# Nanobody variants against a bacterial GIY-YIG domain-containing protein

Target, a bacterial GIY-YIG domain-containing protein: MAWTYILECSDGSFYTGSTALDDVEARVWQHNNDPDRGANFTRKRRPVHLAYAEQFDRIDDAFAREKQIQGWSRAKKLALIHHRGEDLPALAHPKPVAGEPS

Starting nanobody (VHH), numbered sequentially along the chain: QVQLVESGGGLVQPGGSLRLSCAASGFTFKYFKMNWVRQPPGKGLEWVSDILGGYGFKTYVDSVEGRFTIIRDNDKKMVYLQMTSLKTEDTAVYYCAKDLFRIKGIWGDHEGQGTQVTVSS

Predicted structure:
Amino acid sequence: MAWTYILECSDGSFYTGSTALDDVEARVWQHNNDPDRGANFTRKRRPVHLAYAEQFDRIDDAFAREKQIQGWSRAKKLALIHHRGEDLPALAHPKPVAGEPS
Amino acid sequence: QVQLVESGGGLVQPGGSLRLSCAASGFTFKYFKMNWVRQPPGKGLEWVSDILGGYGFKTYVDSVEGRFTIIRDNDKKMVYLQMTSLKTEDTAVYYCAKDLFRIKGIWGDHEGQGTQVTVSS
């Protein structure tokens, strides 16, 4: 399992990365807090926040996606971040059962 | 443990106003973009608005721009949708969603029950 992600940085810039971590939230924590496991770019622009995430089975595919997105204009990254024109997820909890994950 | 609880829906006449609320728990709320999506009767989900975690950057679908305002309160772990100038076309169940992740080319992650908004004469 792997992730491609975009972070919103404190100066308004976007950072694109990939990770083999199972939990993308843990990667955001590393960028904000870890002295060794972040990136120089984000370390200088803390705090950072998750703007986009995309899951893959293989890290190689997540890395290829990262390189693709890194080549995009800011406008194109924003279009991805805001899900314009994409299919939306199916409803996860259509029943009145208090929003429990199924 | 992620929980999202929507509220504030109701019956309102065209031109009216409502404010929807979403209470979030079970995750580091400020790290994540939050979304409003809606499902009109007999139709699929439509993305409505989002707001990024720390800096208030927000966007809207064209049909609601100028009428709806998304607001977040990171201290209270709340996201809101202030709706004005409501139209019959806004009738839907409204859901808040923690960051709509793309999983294997498909958008995922919707956790709440939703709140019904009905705009009718």
């Amino acid at each position: 399992m792997a992730w491609t992600y975009i972070l919103e940085c404190s100066d308004g810039s976007f950072y694109t990365g990939s990770t083999a971590l199972d939990d993308v939230e843990a990667r955001v924590w590393q960028h904000n807090n870890d002295p060794d496991r972040g990136a120089n770019f984000t370390r200088k622009r803390r705090p950072v926040h998750l703007a986009y995430a995309e899951q893959f089975d293989r890290i190689d595919d997540a890395f290829a996606r990262e390189k693709q997105i890194q080549g995009w204009s800011r406008a194109k990254k924003l279009a991805l971040i805001h899900h314009r024109g994409e299919d939306l997820p199916a409803l996860a909890h259509p029943k009145p059962v208090a929003g429990e994950p199924s | 443990q992620v929980q999202l609880v929507e509220s504030g829906g109701g019956l309102v006449q065209p031109g009216g106003s409502l404010r929807l609320s979403c209470a979030a728990s079970g995750f580091t709320f400020k790290y994540f973009k939050m979304n409003w999506v809606r499902q009109p009767p007999g139709k699929g989900l439509e993305w409505v608005s989002d707001i990024l975690g720390g800096y208030g950057f927000k966007t809207y679908v064209d049909s609601v721009e100028g009428r709806f305002t998304i607001i977040r309160d990171n201290d209270k772990k709340m996201v809101y949708l202030q709706m004005t100038s409501l139209k019959t076309e806004d009738t839907a169940v409204y859901y808040c969603a923690k960051d709509l992740f793309r999983i294997k080319g498909i958008w995922g992650d919707h956790e709440g029950q939703g709140t019904q908004v009905t705009v009718s004469s």

All structures and effects here are computational predictions, and none has been confirmed by experiment.

## Y31→F

Y31→F underperforms the starting design in silico. Binder Y31 rests against target E25 and V28 and makes a backbone hydrogen bond with target L50. Phenylalanine lacks only the hydroxyl, yet the variant cannot be placed reliably on the target, so the contacts leave the drop unexplained. The start remains the current lead.

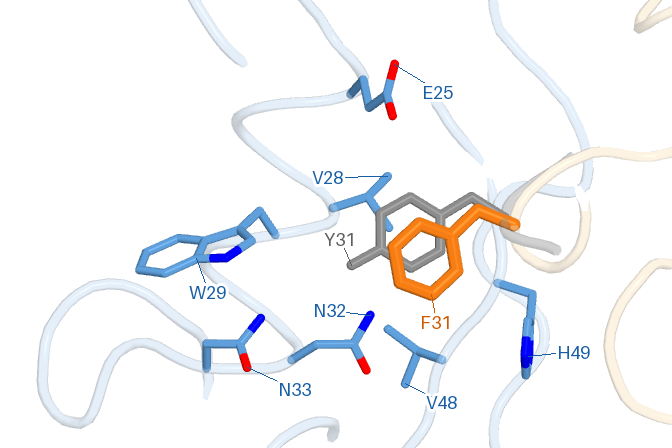
Y31→F beside target E25, V28 and W29, with the old side chain in gray, the new one in orange and target residues in blue. In every panel, a dashed line is a polar contact in that particular model; the text counts only contacts that most of the models share.

## D109→F

Predicted affinity increases with D109→F. The aspartate has no consistent partner, whereas the phenylalanine lies against target H83. An uncharged ring probably covers this loop better, even though binder D62 loses its salt bridge to target R84 and binder W107 leaves target L88. This variant becomes the current lead.

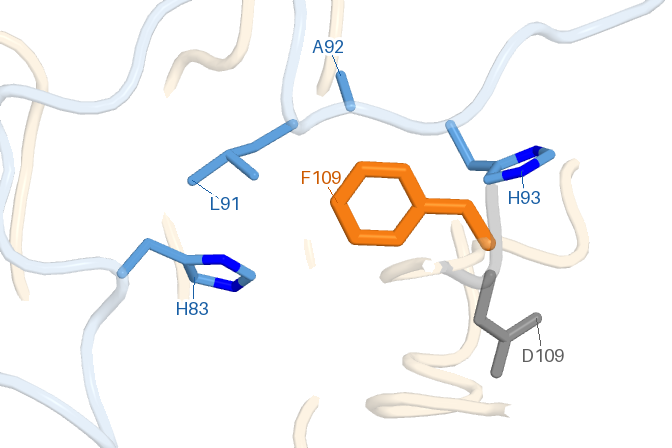
D109→F with target H83, L91, A92 and H93.

## F109→M

The predicted effect of F109→M is neutral. In place of the ring's contact with target H83, methionine settles against target P89 and L91, and its backbone hydrogen-bonds with those of target A90 and A92. Binder Q39 also reaches target K95, and binder R102 forms a salt bridge with target D87. Either hydrophobic side chain appears to suit the loop, and the current lead keeps F109.

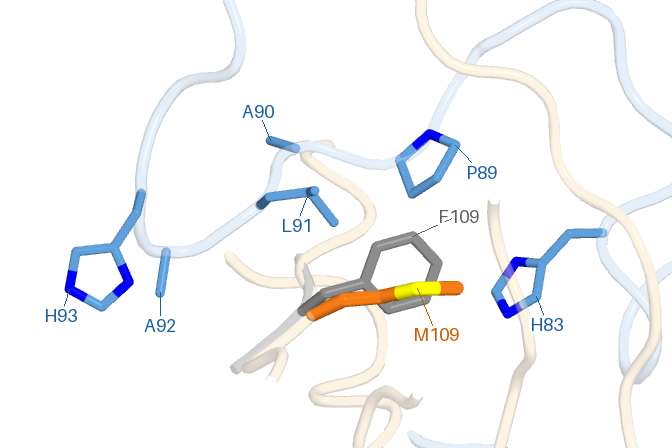
F109→M with target H83 and P89 through H93.

## W107→N

W107→N performs about as well as the current lead in silico. Tryptophan leans on target Y52 and H83. Asparagine instead hydrogen-bonds to target D87, touches target P89 and pairs its backbone with that of target A90, while binder T28 loses contacts with target E25. The new polar bonds may offset the lost aromatic surface. The swap is not carried forward.

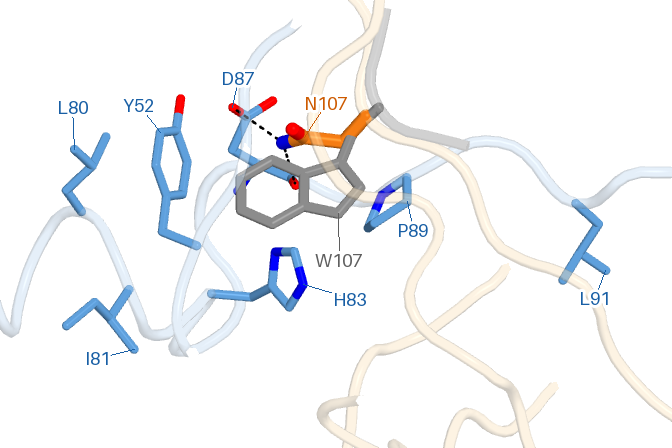
W107→N among target Y52, H83, D87 and P89.

## F32→S

With F32→S, predicted affinity decreases. Binder F32 sits against target E25 and L50, but serine only grazes E25, and binder T28 loses its hydrogen bonds to that glutamate. New salt bridges from binder K98 to target E25 and from binder R102 to target D87 apparently cannot replace the ring. F32 stays.

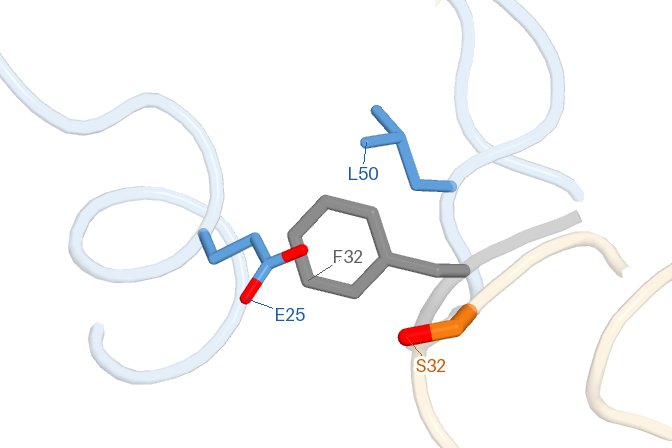
F32→S next to target E25 and L50.

## F57→L + I106→R

Together, F57→L + I106→R outperform the current lead in silico. Leucine preserves the contact that phenylalanine makes with target H82. Binder I106 has no stable partner, and the arginine only brushes target A90, while binder I103 loses contact with target Q55. These small changes do not explain the gain, and neither swap can be credited alone. Both enter the current lead.

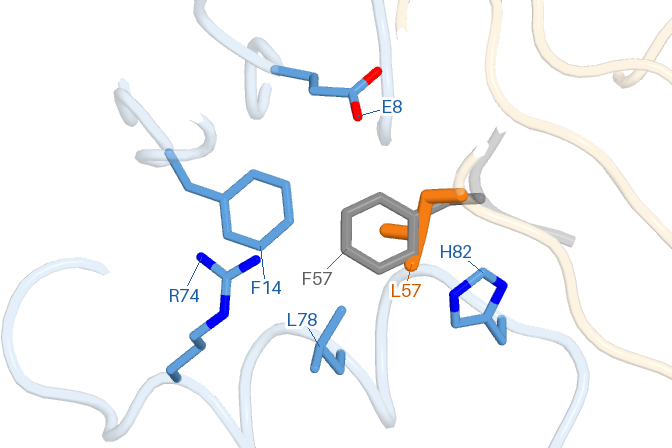
F57→L near target L78 and H82.

## R102→W + F109→S

The predicted effect of R102→W + F109→S is strongly negative. Binder R102 runs along a target strand, pairing its backbone with A53 and Q55, hydrogen-bonding to Y52 and touching E54. Tryptophan retains only a faint contact with target E54. In the current lead, binder F109 lies against target P89 and L91 with backbone bonds to A90 and A92, whereas serine hardly reaches L91.

The binder also shifts on the target. Weakening two anchors at once plausibly causes the drop, though their shares cannot be separated. Neither swap is kept.

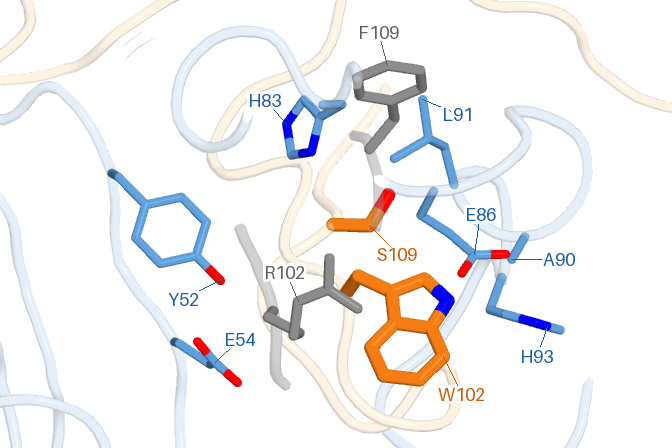
R102→W + F109→S with target Y52, E54, A90 and L91.

## L52→D

Predicted affinity decreases sharply with L52→D. Binder L52 nestles among target E8, A51 and I81, and the aspartate variant yields no trustworthy model of the complex. A likely reason is that a carboxylate is costly to bury beside nonpolar side chains and is repelled by target E8. The current lead retains leucine.

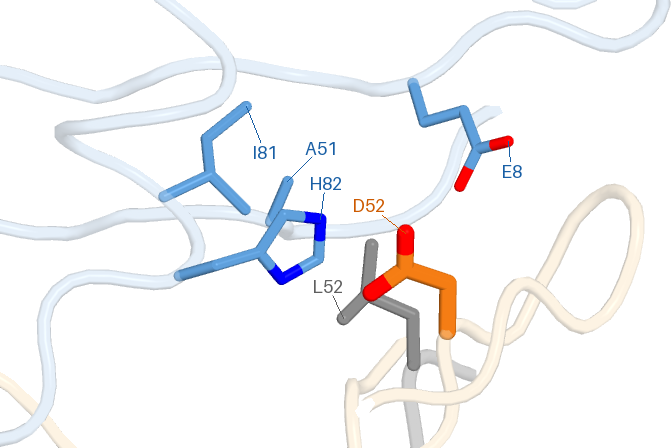
L52→D among target E8, A51, I81 and H82.

## K30→S

K30→S has a positive predicted effect. Lysine lies against target H49, while serine makes only glancing contact with it. Removing a long, flexible, charged side chain from beside the histidine may help, but no new contact accounts for the gain. S30 joins the current lead.

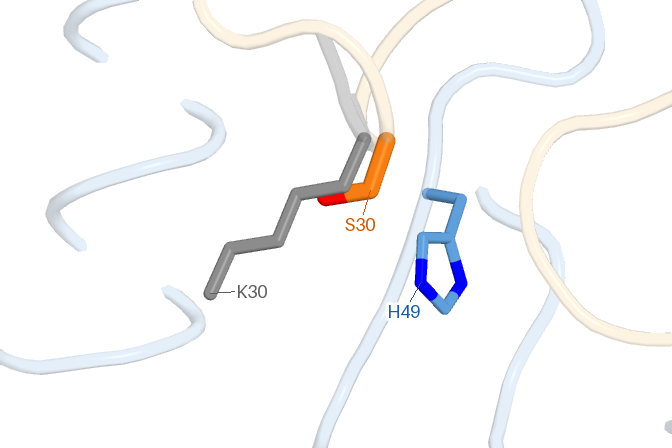
K30→S beside target H49.

## G53→R + D99→T

G53→R + D99→T underperforms by a wide margin in silico. Binder G53 only skims target E8 and H49, and arginine makes fuller contact with H49. At binder position 99, the aspartate's hydrogen bond to target H83 gives way to a threonine that bonds to the backbone of target L50 and touches L50 and Y52.

Meanwhile, binder F101 loses target L50, A51 and Y52. The pair seems to disturb the fit along this strand despite new contacts elsewhere, and either swap could be responsible. Both are dropped.

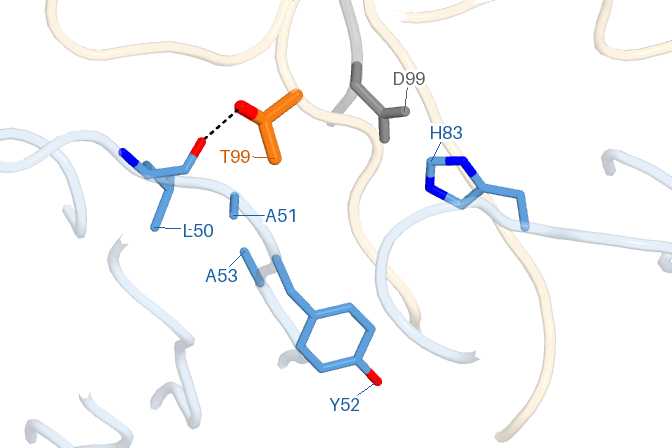
D99→T with target L50, Y52 and H83.

## T28→K + L52→F

For T28→K + L52→F, the predicted effect is negative. Lysine keeps the backbone hydrogen bond to target E25 but lacks the one made by threonine's side chain. Phenylalanine holds target A51 and I81 while giving up leucine's contact with E8. Binder W47 also parts from target H83, and binder D50 no longer bonds to target H82. The missing hydroxyl, the bulkier ring or both may be at fault, and the current lead is unchanged.

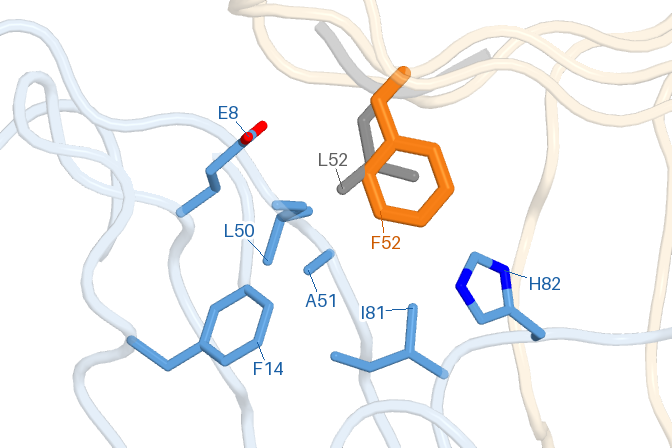
L52→F among target E8, A51, I81 and H82.

## D50→P

D50→P greatly decreases predicted affinity. The aspartate hydrogen-bonds to target H82, which proline scarcely reaches. Losses spread across the interface, including the contacts of binder F101 with target A51 and binder W107 with target Y52. Proline restricts the backbone and has no amide hydrogen, so it may distort the binder strand that carries it. D50 is retained.

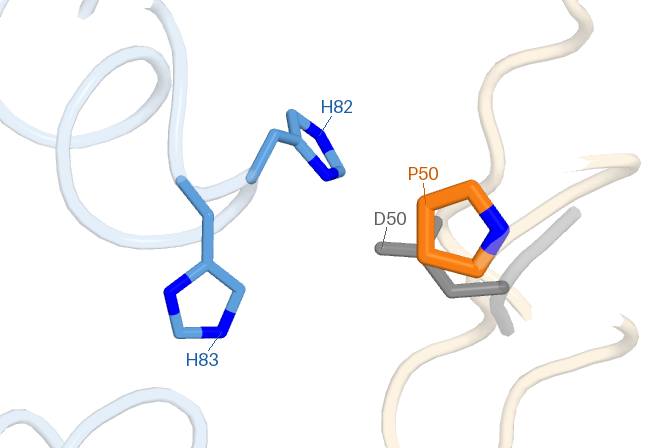
D50→P beside target H82 and H83.

## F101→E

In silico, F101→E underperforms the current lead. The phenylalanine spans target L50, A51, Y52 and A53, whereas glutamate touches target W3 and A53. A charged group probably suits this largely nonpolar stretch poorly, and added contacts such as binder I103 with target Q55 do not make up the difference. The swap is set aside.

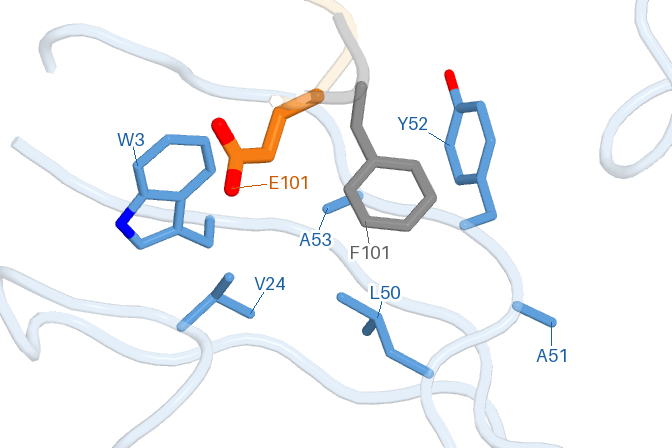
F101→E with target W3 and L50 through A53.

## S30→Q + K33→L

A large decrease in predicted affinity follows S30→Q + K33→L. Glutamine contacts target H49 more fully than serine does. Binder K33 donates a hydrogen bond to the backbone of target I81, which leucine's side chain cannot do, and L33 sits only loosely near target L50, I81 and H82.

Binder Y31 also loses its backbone bond to target L50, and binder F32 its contact there. The lysine may help position this binder loop, but its role is not isolated from the swap at position 30. Neither swap is adopted.

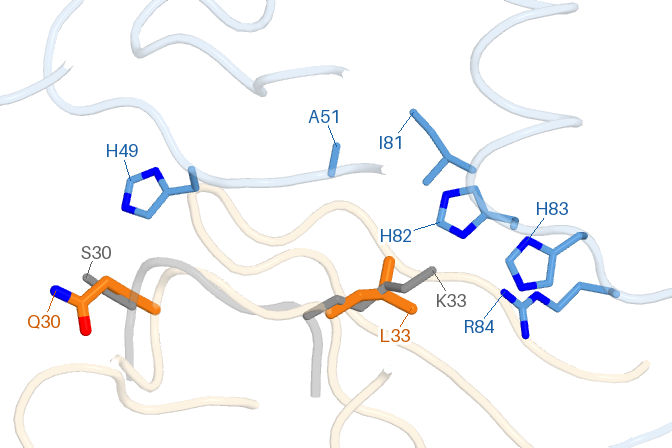
S30→Q + K33→L with target H49, I81, H82 and H83.

## F101→G + G108→E

Predicted affinity is essentially unchanged by F101→G + G108→E. Glycine reduces the ring's broad coverage of target L50 through A53 to a light touch on A53. Binder position 108 stays at the fringe, with glycine near target P89 and A90 and glutamate near P89.

Binder I103 gains contacts with target W3 and Q55, and binder W47 with target L88, which may compensate. The ring is thus dispensable in this pairing, suggesting that F101→E suffers from more than lost bulk. The current lead stands.

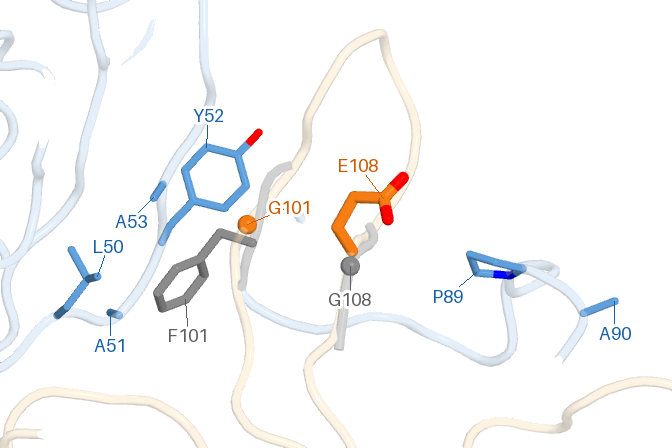
F101→G + G108→E with target L50 through A53, P89 and A90.

## D50→G

D50→G is roughly level with the current lead in silico. The hydrogen bond to target H82 disappears, glycine finds no lasting partner, and binder Y55 loses contact with target E8, C9 and S10. Since these losses are tolerated, the harm from D50→P more likely comes from proline's geometry than from the missing bond. The current lead keeps D50.

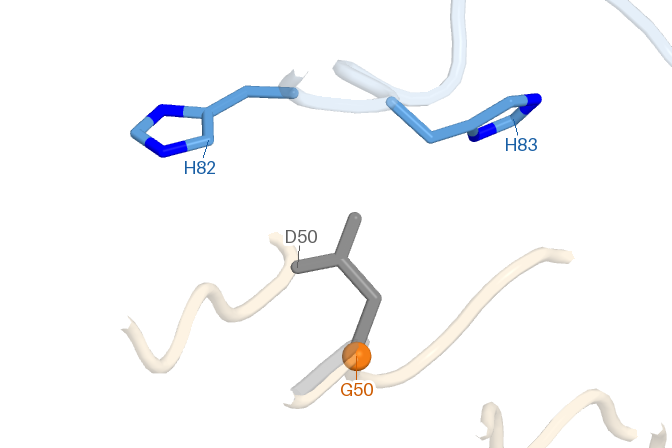
D50→G beside target H82 and H83.

## K30→S + F57→L + I106→R + D109→F

The best design overall carries these four swaps. It far outperforms the start in silico, and its interface is modelled with confidence.

Final sequence: QVQLVESGGGLVQPGGSLRLSCAASGFTFSYFKMNWVRQPPGKGLEWVSDILGGYGLKTYVDSVEGRFTIIRDNDKKMVYLQMTSLKTEDTAVYYCAKDLFRIKGRWGFHEGQGTQVTVSS

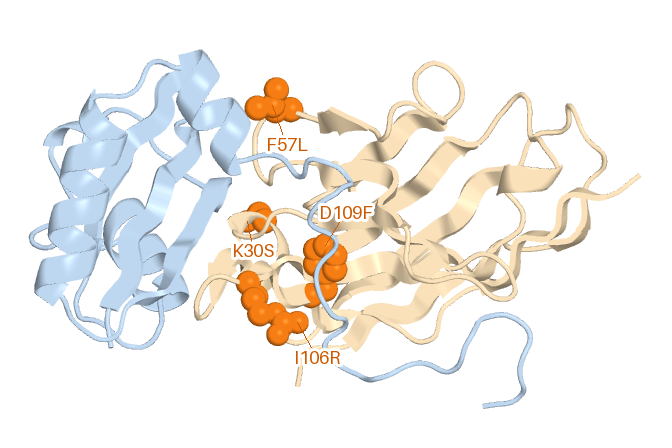
The whole final complex, with the target in pale blue, the binder in pale orange and the side chains that differ from the start as orange spheres.

## What this target wants from a binder

The predictions favor a binder that holds both the target strand from L50 to Q55 and the loop from H82 to K95. Along the strand, binder Y31 and R102 supply backbone hydrogen bonds. An aromatic F32 covers target E25 and L50, beside the hydrogen bonds from binder T28 to E25, and a medium-sized hydrophobic L52 fits against target A51 and I81.

On the loop, binder position 109 favors a large hydrophobic side chain, with phenylalanine and methionine about equal. The polar bonds from binder K33 to target I81 and from binder D99 to target H83 look worth keeping, although the evidence for these, as for T28 and R102, comes from paired swaps. Serine is preferred to lysine at binder position 30, and L57 and R106 are favored as a pair.

In the binder, the predictions disfavor acidic side chains at 52 and 101, proline at 50, serine at 32 and phenylalanine at 31. They tolerate W107→N, D50→G and F101→G + G108→E, so a side chain that touches the target in a model is not always one the binder needs.